# Substitutions in a nanobody against a MaoC family dehydratase

The target is a MaoC family dehydratase from Comamonadaceae.

Target sequence: MIDKKHIGYAPPPILWDVEKGRIAFFAKVIGLTDPIHTDEAAAKAAGYRGIVAPPTFIFGAPGDSGETMKLIETLEIDLGKVLHGEQRFDFHAPVCAGDTLRFQSKVSDIYDKKGGALEFVVNGTKVTNQLGEHVADLHSVIVVRHG

Starting nanobody, numbered sequentially along the chain: QVQLVESGGGLVQAGDSLRLSCAASGRTSSIKVMAWFRQAPGKEREFVAAIDWGFDETYYADSVRGRFTISKDNAKNTVNLRMNSLKSEDTAIYYCAATTKRLILDLTGPEEYNYWGQGTQVTVSS

Backbone model:
Amino acid sequence: MIDKKHIGYAPPPILWDVEKGRIAFFAKVIGLTDPIHTDEAAAKAAGYRGIVAPPTFIFGAPGDSGETMKLIETLEIDLGKVLHGEQRFDFHAPVCAGDTLRFQSKVSDIYDKKGGALEFVVNGTKVTNQLGEHVADLHSVIVVRHG
Amino acid sequence: QVQLVESGGGLVQAGDSLRLSCAASGRTSSIKVMAWFRQAPGKEREFVAAIDWGFDETYYADSVRGRFTISKDNAKNTVNLRMNSLKSEDTAIYYCAATTKRLILDLTGPEEYNYWGQGTQVTVSS
């Protein structure tokens, strides 16, 4: 059973510099044609500080996966018992090349069902950028099956 | 290249205050986080405090929270550690550290820092 003292746990944040090469590559892989995702001059002409990541870019961000792994390690979860989890993103501001993103997680709840056979860890991550803008909220539930 | 030089260490009495400084030189525009670590004889190097350069957020080890204050001076590329209410347990070599990494997963981990000063001794007598 995961110790409920971890409710409210907030590790030090993950910091990540967003590189234009990663954005441009992602845009090509998913077939985006708008030049704001690949051409810096086009992005700046459209009013952005650099080439623009599509919203789904943050799903693959090292800050997202890094926060999940921090929780698994800190709460001493057996990775082999993790089933699936709900994951949802709310996007508030664009991510552009040259941004530094700050990923700050907080465990909001830990509970069980079926007499402890299933445990749930509810985590929220606030993503901000170097301008102080609130970029996204990442919501996840880690489900652990004990038997 | 980044060079870090610590200063301000010394011998003090328990309950006293002391201020450490770390001056950064070289390619300082690439610094993302600066931190203080310490190492007592026979112990592993441990995290004390950090300040991130872009977000102006500060982080402290539990053992020093409320007693130590980290701050920065952007104009001088200097990070300071004000240490109040010093205890004998604070006796250690204090190291300034900086990281230029594009991804920082755990700013309390010494492995995240790619530049280190030579250290300055702080001795707290009771």

Every structure and binding outcome here is a computed prediction, with nothing measured at the bench.

## Design 1: leucine 105 to glutamine, leucine 107 to proline

In the binder's CDR3 loop, Leu105 rests against target Ile14 and hydrogen-bonds through its backbone to target Lys70, while Leu107 touches target Pro12 and Pro13. What does replacing both leucines do to affinity?

Result: It reduces predicted affinity. Gln105 keeps the backbone bond but leaves target Ile14. Pro107 touches only target Pro13, and binder Asp106 picks up target Pro12. Lost hydrophobic contact or proline's rigid backbone could be responsible.

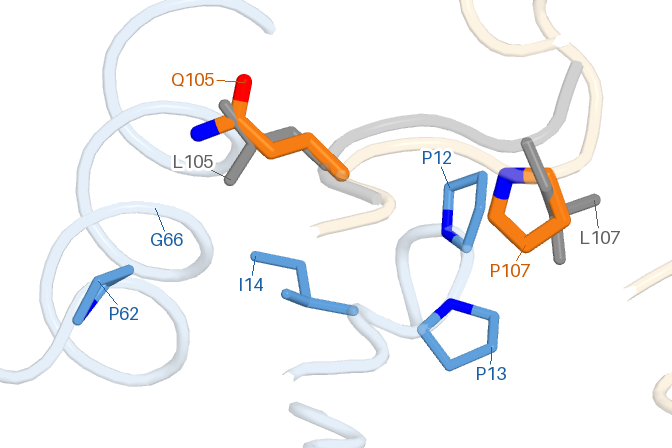
Leucine 105 to glutamine and leucine 107 to proline, with old side chains gray, new ones orange, and target residues including Pro12, Pro13 and Ile14 blue. The close-ups each come from a single predicted structure, whose polar contacts are dashed; a bond that most other predictions lack is treated as absent in the text.

## Design 2: glycine 54 to arginine, arginine 102 to lysine, glycine 109 to alanine

Neither binder glycine has a steady target contact. Binder Arg102 lies against target Asp17 and Glu19, pairing backbones with the first and forming a salt bridge with the second. How do these substitutions alter recognition?

Result: Predicted recognition is about the same, so they are not kept. Lys102 reproduces arginine's contacts, as suits another long, positive side chain. Arg54 hydrogen-bonds to target Thr100, and Ala109 finds no steady partner.

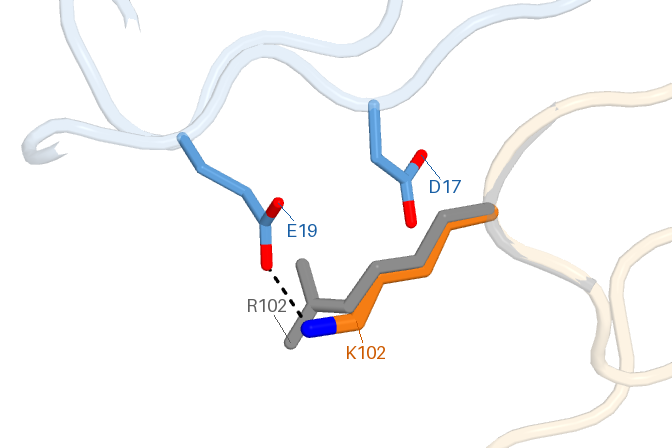
Binder arginine 102 to lysine, beside target Asp17 and Glu19.

## Design 3: leucine 105 to glutamine

This time binder Leu105, which touches target Ile14 and bonds to target Lys70, changes alone. Is glutamine worth it?

Result: Not for binding, where no real change is expected. The Ile14 contact goes and the backbone bond stays, so the leucine side chain seems dispensable. That points to Pro107, alone or in combination, as the trouble in design 1.

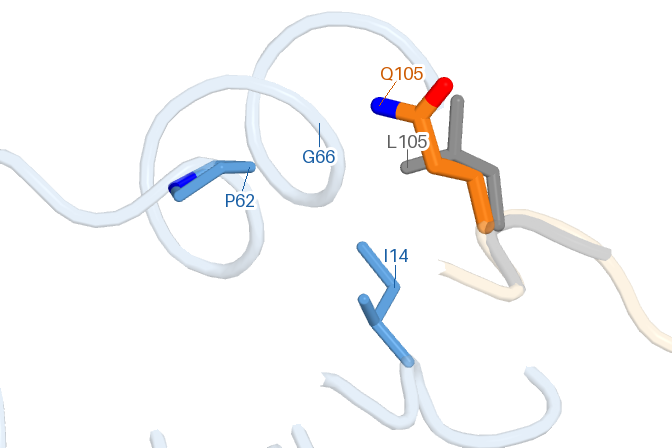
Leucine 105 to glutamine, near target Ile14, Pro62 and Gly66.

## Design 4: isoleucine 104 to methionine

Ile104, in the binder's CDR3, sits against target Leu15, and their backbones share a hydrogen bond. What does methionine here do to binding?

Result: It greatly weakens predicted binding. Met104 keeps both interactions, and binder Phe55 even gains contact with target Thr128, so the contacts do not explain the drop. Perhaps isoleucine's compact, branched shape fits better than a flexible chain.

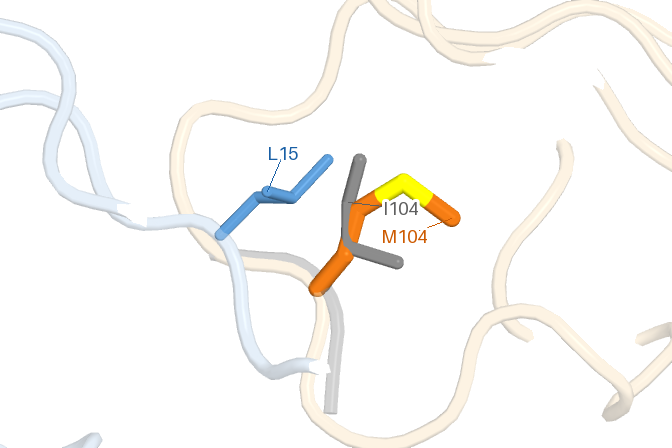
Isoleucine 104 to methionine, beside target Leu15.

## Design 5: tyrosine 59 to threonine

Tyr59, in the binder's CDR2, leans on target Pro13 and hydrogen-bonds to the target's own Arg102. Does threonine undermine what the current lead does well?

Result: Yes, the prediction is far worse. The binder can no longer be placed reliably on the target, so there are no new contacts to read. Threonine has a hydroxyl too, but probably lacks the reach and flat surface that tyrosine's ring supplies.

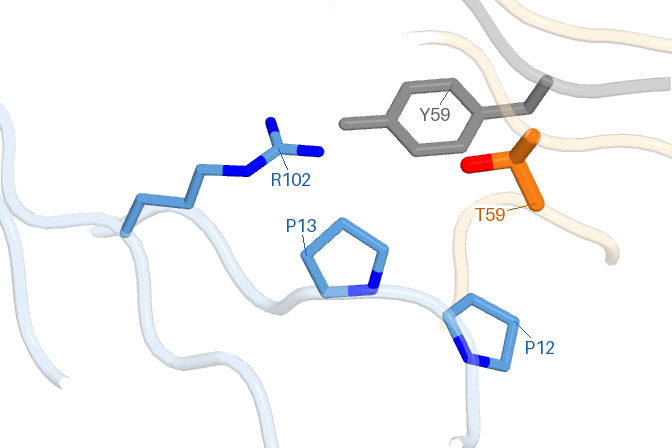
Tyrosine 59 to threonine, with target Pro12, Pro13 and Arg102.

## Design 6: phenylalanine 55 to tyrosine

Phe55, also in CDR2, nestles among target Leu15, Thr100, Arg102, Asn129 and Gln130. What does adding a hydroxyl to its ring do to affinity?

Result: It lowers predicted affinity. Tyr55 hydrogen-bonds to the target backbone at Thr100, Asn129 and Gln130, but stops resting against Leu15 and Thr100. The new bonds may not repay that loss and the cost of taking polar groups out of water.

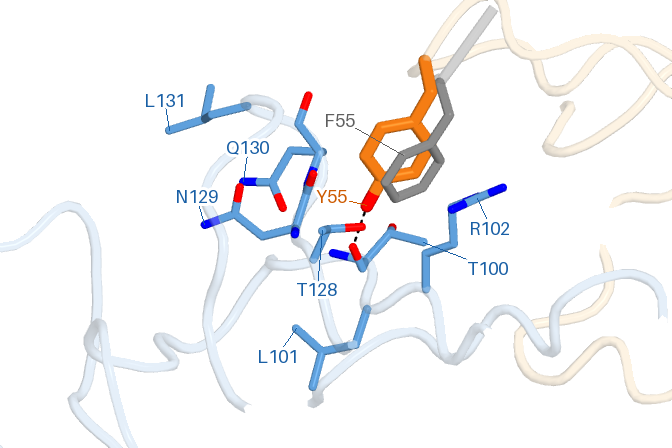
Phenylalanine 55 to tyrosine, among target Thr100, Arg102, Asn129 and Gln130.

## Design 7: aspartate 52 to glutamate, arginine 102 to leucine, threonine 108 to tryptophan

Binder Asp52 only grazes target Leu15 and Arg102. Binder Arg102 engages target Asp17 and Glu19, and binder Thr108 touches target Pro12. How does this trio alter recognition?

Result: Modelled recognition worsens. Glu52 meets target Leu15 and forms a salt bridge with target Arg102, while Trp108 stays on target Pro12. Leu102 keeps arginine's contacts except the salt bridge to target Glu19. Lost charge or added bulk could matter, but the effects cannot be separated.

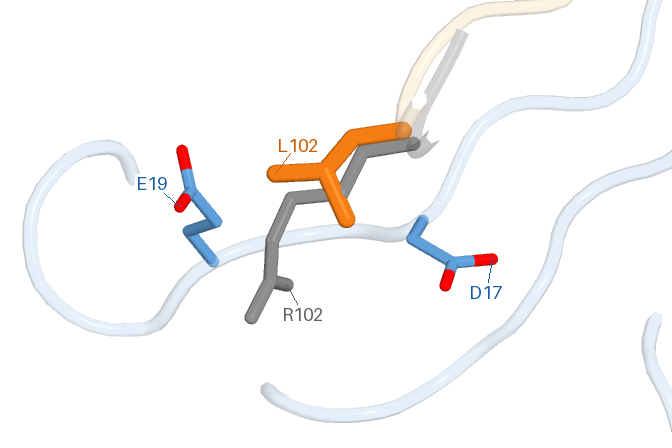
Binder arginine 102 to leucine, beside target Asp17 and Glu19.

## Design 8: phenylalanine 55 to tyrosine, arginine 102 to lysine

Binder Phe55 occupies the patch around target Leu15 and Thr100, and binder Arg102 pairs with target Glu19. Are two conservative swaps worth making?

Result: Probably not, as binding is predicted to fall. Tyr55 again trades close nonpolar contact for hydrogen bonds. Lys102 stays against target Asp17 and Glu19, without the salt bridge. Tyrosine is the likelier cause, since it hurts alone in design 6.

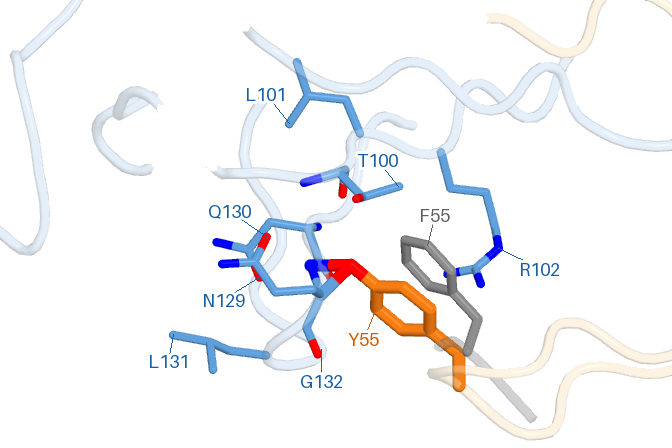
Phenylalanine 55 to tyrosine, near target Thr100, Arg102, Asn129 and Gln130.

## Design 9: lysine 32 to arginine, glycine 54 to arginine

The current lead is still the starting nanobody. Its Lys32, in CDR1, forms a salt bridge with target Asp17, while its Gly54 has no steady partner. What do arginines at both positions do to binding?

Result: They strengthen predicted binding, and this becomes the current lead. Arg32 keeps the salt bridge and also presses against Asp17. Arg54 hydrogen-bonds to target Thr100 and lies against it and target Gln130. Arginine's broad tip plausibly suits these polar surfaces, though neither substitution can take sole credit.

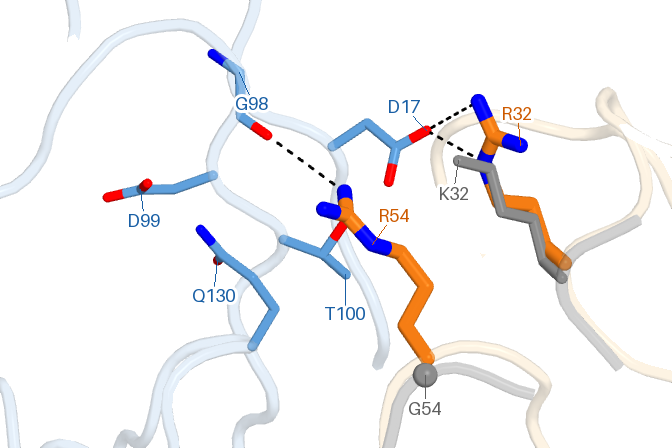
Lysine 32 to arginine and glycine 54 to arginine, with target Asp17, Thr100 and Gln130.

## Design 10: arginine 102 to lysine

Binder Arg102 still pairs backbones with target Asp17 and charges with target Glu19. Does lysine on its own undermine the current lead?

Result: No, it keeps pace in the prediction, but is not adopted. Lys102 retains the backbone bond and touches both target residues without forming the salt bridge, which suggests that bridge contributes little.

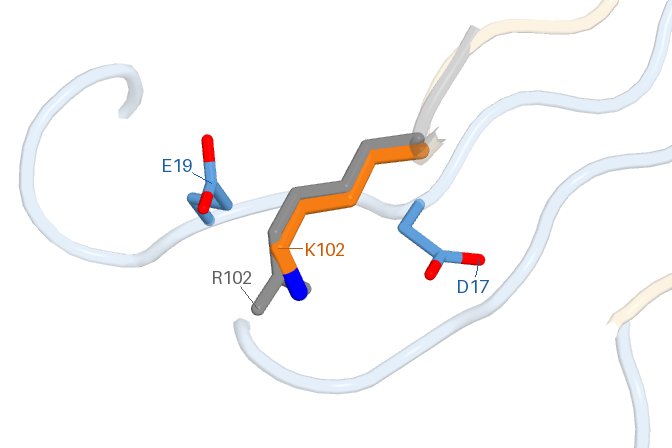
Binder arginine 102 to lysine, next to target Asp17 and Glu19.

## Design 11: aspartate 52 to threonine

In the current lead, Asp52 of CDR2 sits against target Leu15. What does threonine do to affinity?

Result: It raises predicted affinity and joins the current lead. Thr52 keeps the Leu15 contact, while binder Glu57 now meets target Arg102 and forms a salt bridge. An uncharged side chain is probably a better neighbour for leucine, and removing the charge may free the target's arginine to pair with Glu57.

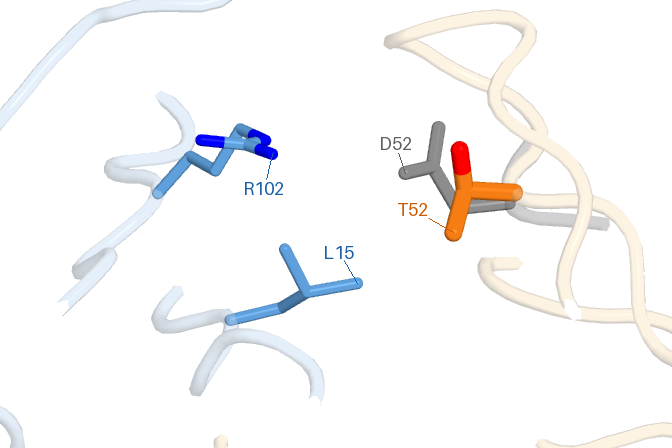
Aspartate 52 to threonine, with target Leu15 and Arg102.

## Design 12: phenylalanine 55 to arginine

Binder Phe55 still touches target Leu15, Thr100, Arg102, Asn129 and Gln130. How does a positive side chain here alter recognition?

Result: Predicted recognition worsens. Arg55 hydrogen-bonds to target Thr128, but of the ring's partners it keeps only Gln130. It also lands close to target Arg102, so repulsion likely compounds the poorer fit.

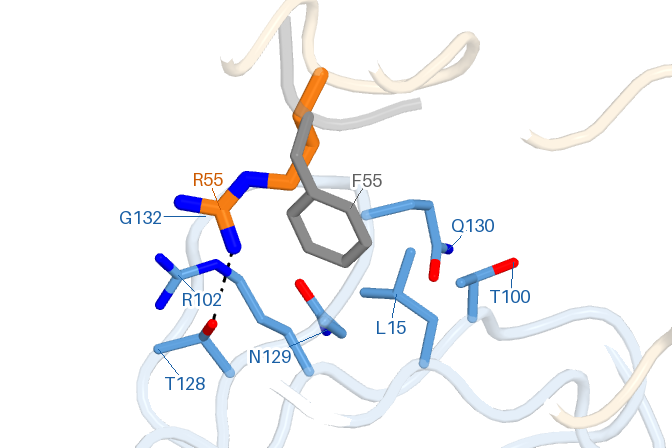
Phenylalanine 55 to arginine, among target Leu15, Arg102, Thr128 and Gln130.

## Design 13: tryptophan 53 to isoleucine, threonine 99 to serine, arginine 102 to lysine

Binder Trp53 (CDR2) and Thr99 (CDR3) make no lasting contact with the target, while binder Arg102 lies along target Asp17 and Glu19. Is this combination worth it?

Result: Probably, yes. A gain in binding is predicted, and all three enter the current lead. Ile53 and Ser99 have no steady partners either, and Lys102 keeps everything but the salt bridge, so the contacts leave the gain unexplained. Since lysine alone is neutral in design 10, the other substitutions may help indirectly, perhaps through loop shape.

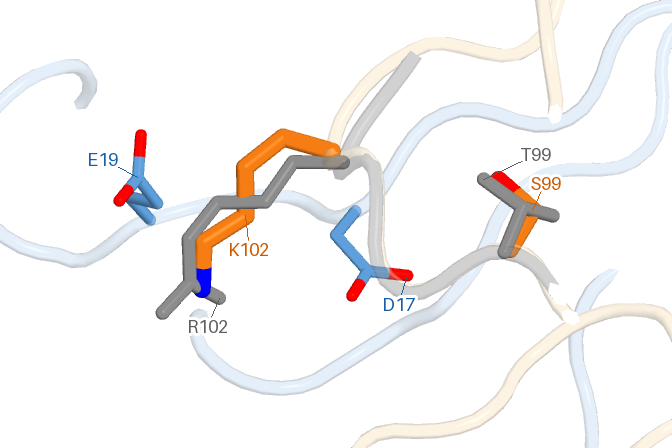
Binder arginine 102 to lysine and threonine 99 to serine, with target Asp17 and Glu19.

## Design 14: threonine 52 to valine, isoleucine 104 to valine

Binder Thr52 and Ile104 both touch target Leu15. What does valine at each position do to binding?

Result: It weakens modelled binding. Both valines still reach Leu15, and Val104 keeps the backbone bond, so the contacts show no clear cause. Given design 4, a poorer fit at binder position 104 is plausible, but Val52 may contribute.

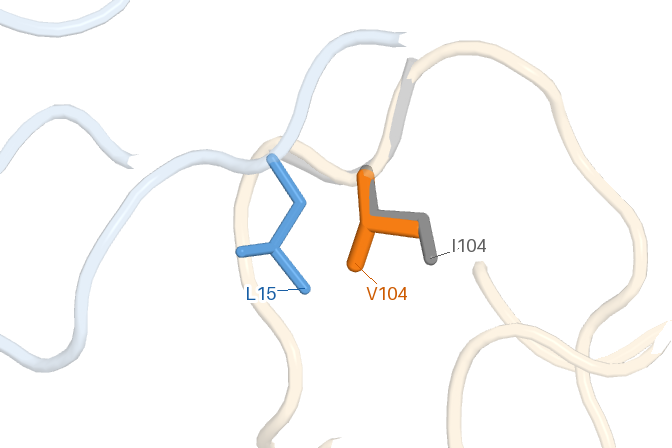
Isoleucine 104 to valine, beside target Leu15.

## Design 15: threonine 52 to methionine

Binder Thr52 offers target Leu15 a short side chain. Does the longer methionine undermine the current lead?

Result: No, predicted binding keeps pace, though the current lead retains threonine. Met52 touches target Pro13 as well as Leu15. Binder Leu107 gains target Pro13 and binder Thr108 gains target Pro12, but binder Tyr59 loses its hold on target Pro13 and Arg102. The gains and losses may cancel.

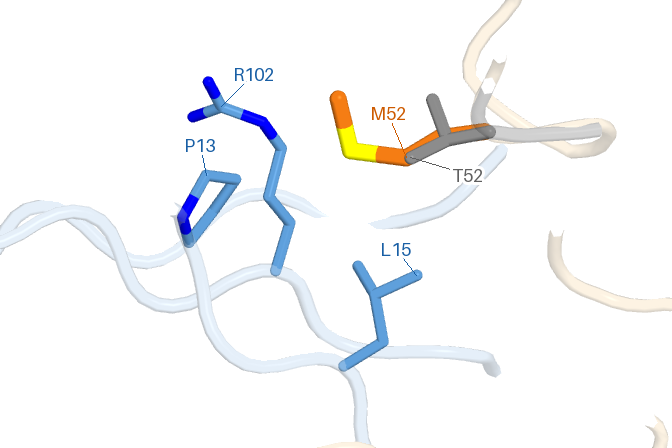
Threonine 52 to methionine, with target Pro13, Leu15 and Arg102.

## Design 16: isoleucine 104 to tyrosine

Binder Ile104 still lies against target Leu15, with their backbones paired. What does an aromatic ring here do to affinity?

Result: It sharply reduces predicted affinity. Tyr104 keeps both interactions, and binder Lys102 gains a salt bridge with target Asp17. However, binder Tyr59 and Leu107 leave target Pro12, and Tyr59 loses its hydrogen bond to target Arg102. The position seems to need isoleucine's particular shape, and the ring may push neighbours aside.

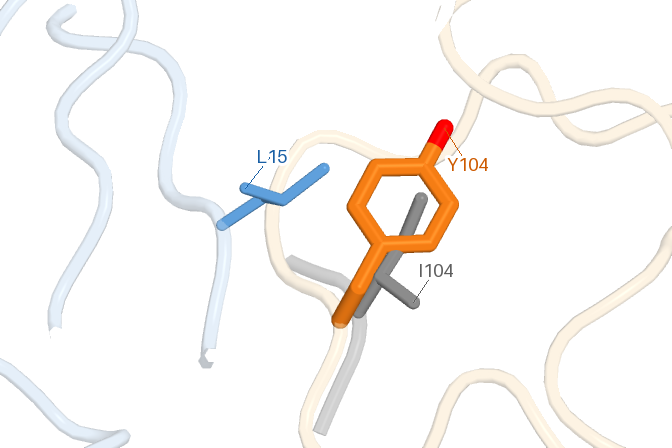
Isoleucine 104 to tyrosine, beside target Leu15.

## Design 17: phenylalanine 55 to glycine

Glycine removes the binder ring that touches target Leu15, Thr100, Arg102, Asn129 and Gln130. How does that alter recognition?

Result: Predicted recognition becomes far worse. Gly55 merely brushes target Gln130, and binder Tyr59 loses target Pro12. Together with the tyrosine and arginine variants, this suggests the site needs filling with something large and nonpolar.

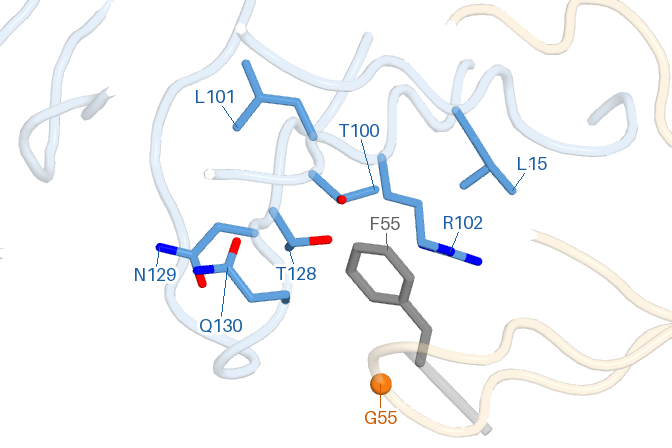
Phenylalanine 55 to glycine, among target Leu15, Thr100, Arg102, Asn129 and Gln130.

## The final design

The best overall is design 13, with a confidently modelled interface and far better predicted binding than the start. It carries lysine 32 to arginine, aspartate 52 to threonine, tryptophan 53 to isoleucine, glycine 54 to arginine, threonine 99 to serine and arginine 102 to lysine.

Final sequence: QVQLVESGGGLVQAGDSLRLSCAASGRTSSIRVMAWFRQAPGKEREFVAAITIRFDETYYADSVRGRFTISKDNAKNTVNLRMNSLKSEDTAIYYCAASTKKLILDLTGPEEYNYWGQGTQVTVSS

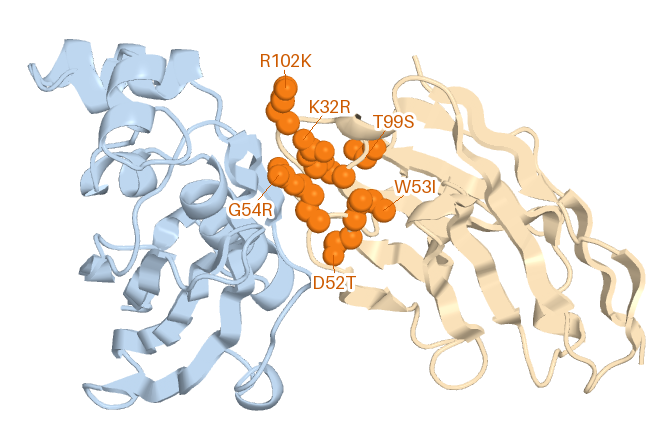
The final complex, with the target pale blue, the binder pale orange and side chains that differ from the start as orange spheres.

## What this target wants from a binder

The predictions favor a closely fitted, uncharged cluster around target Leu15: phenylalanine at binder position 55, isoleucine at 104, and threonine or methionine at 52. They also favor keeping binder Tyr59, whose ring and hydroxyl reach target Pro12, Pro13 and Arg102.

Around that core, CDR3 pairs backbones with target Leu15 and Asp17. The favored polar partners are binder Arg32 for target Asp17, binder Arg54 for target Gly98, Thr100 and Gln130, and binder Glu57 for target Arg102. Binder position 102 accepts arginine or lysine, and 105 accepts leucine or glutamine.

In the binder, the predictions argue against reshaping Ile104, shortening Tyr59, making Phe55 polar, charged or tiny, and probably placing proline at 107. At position 55 especially, they favor a snug nonpolar fit over extra hydrogen bonds.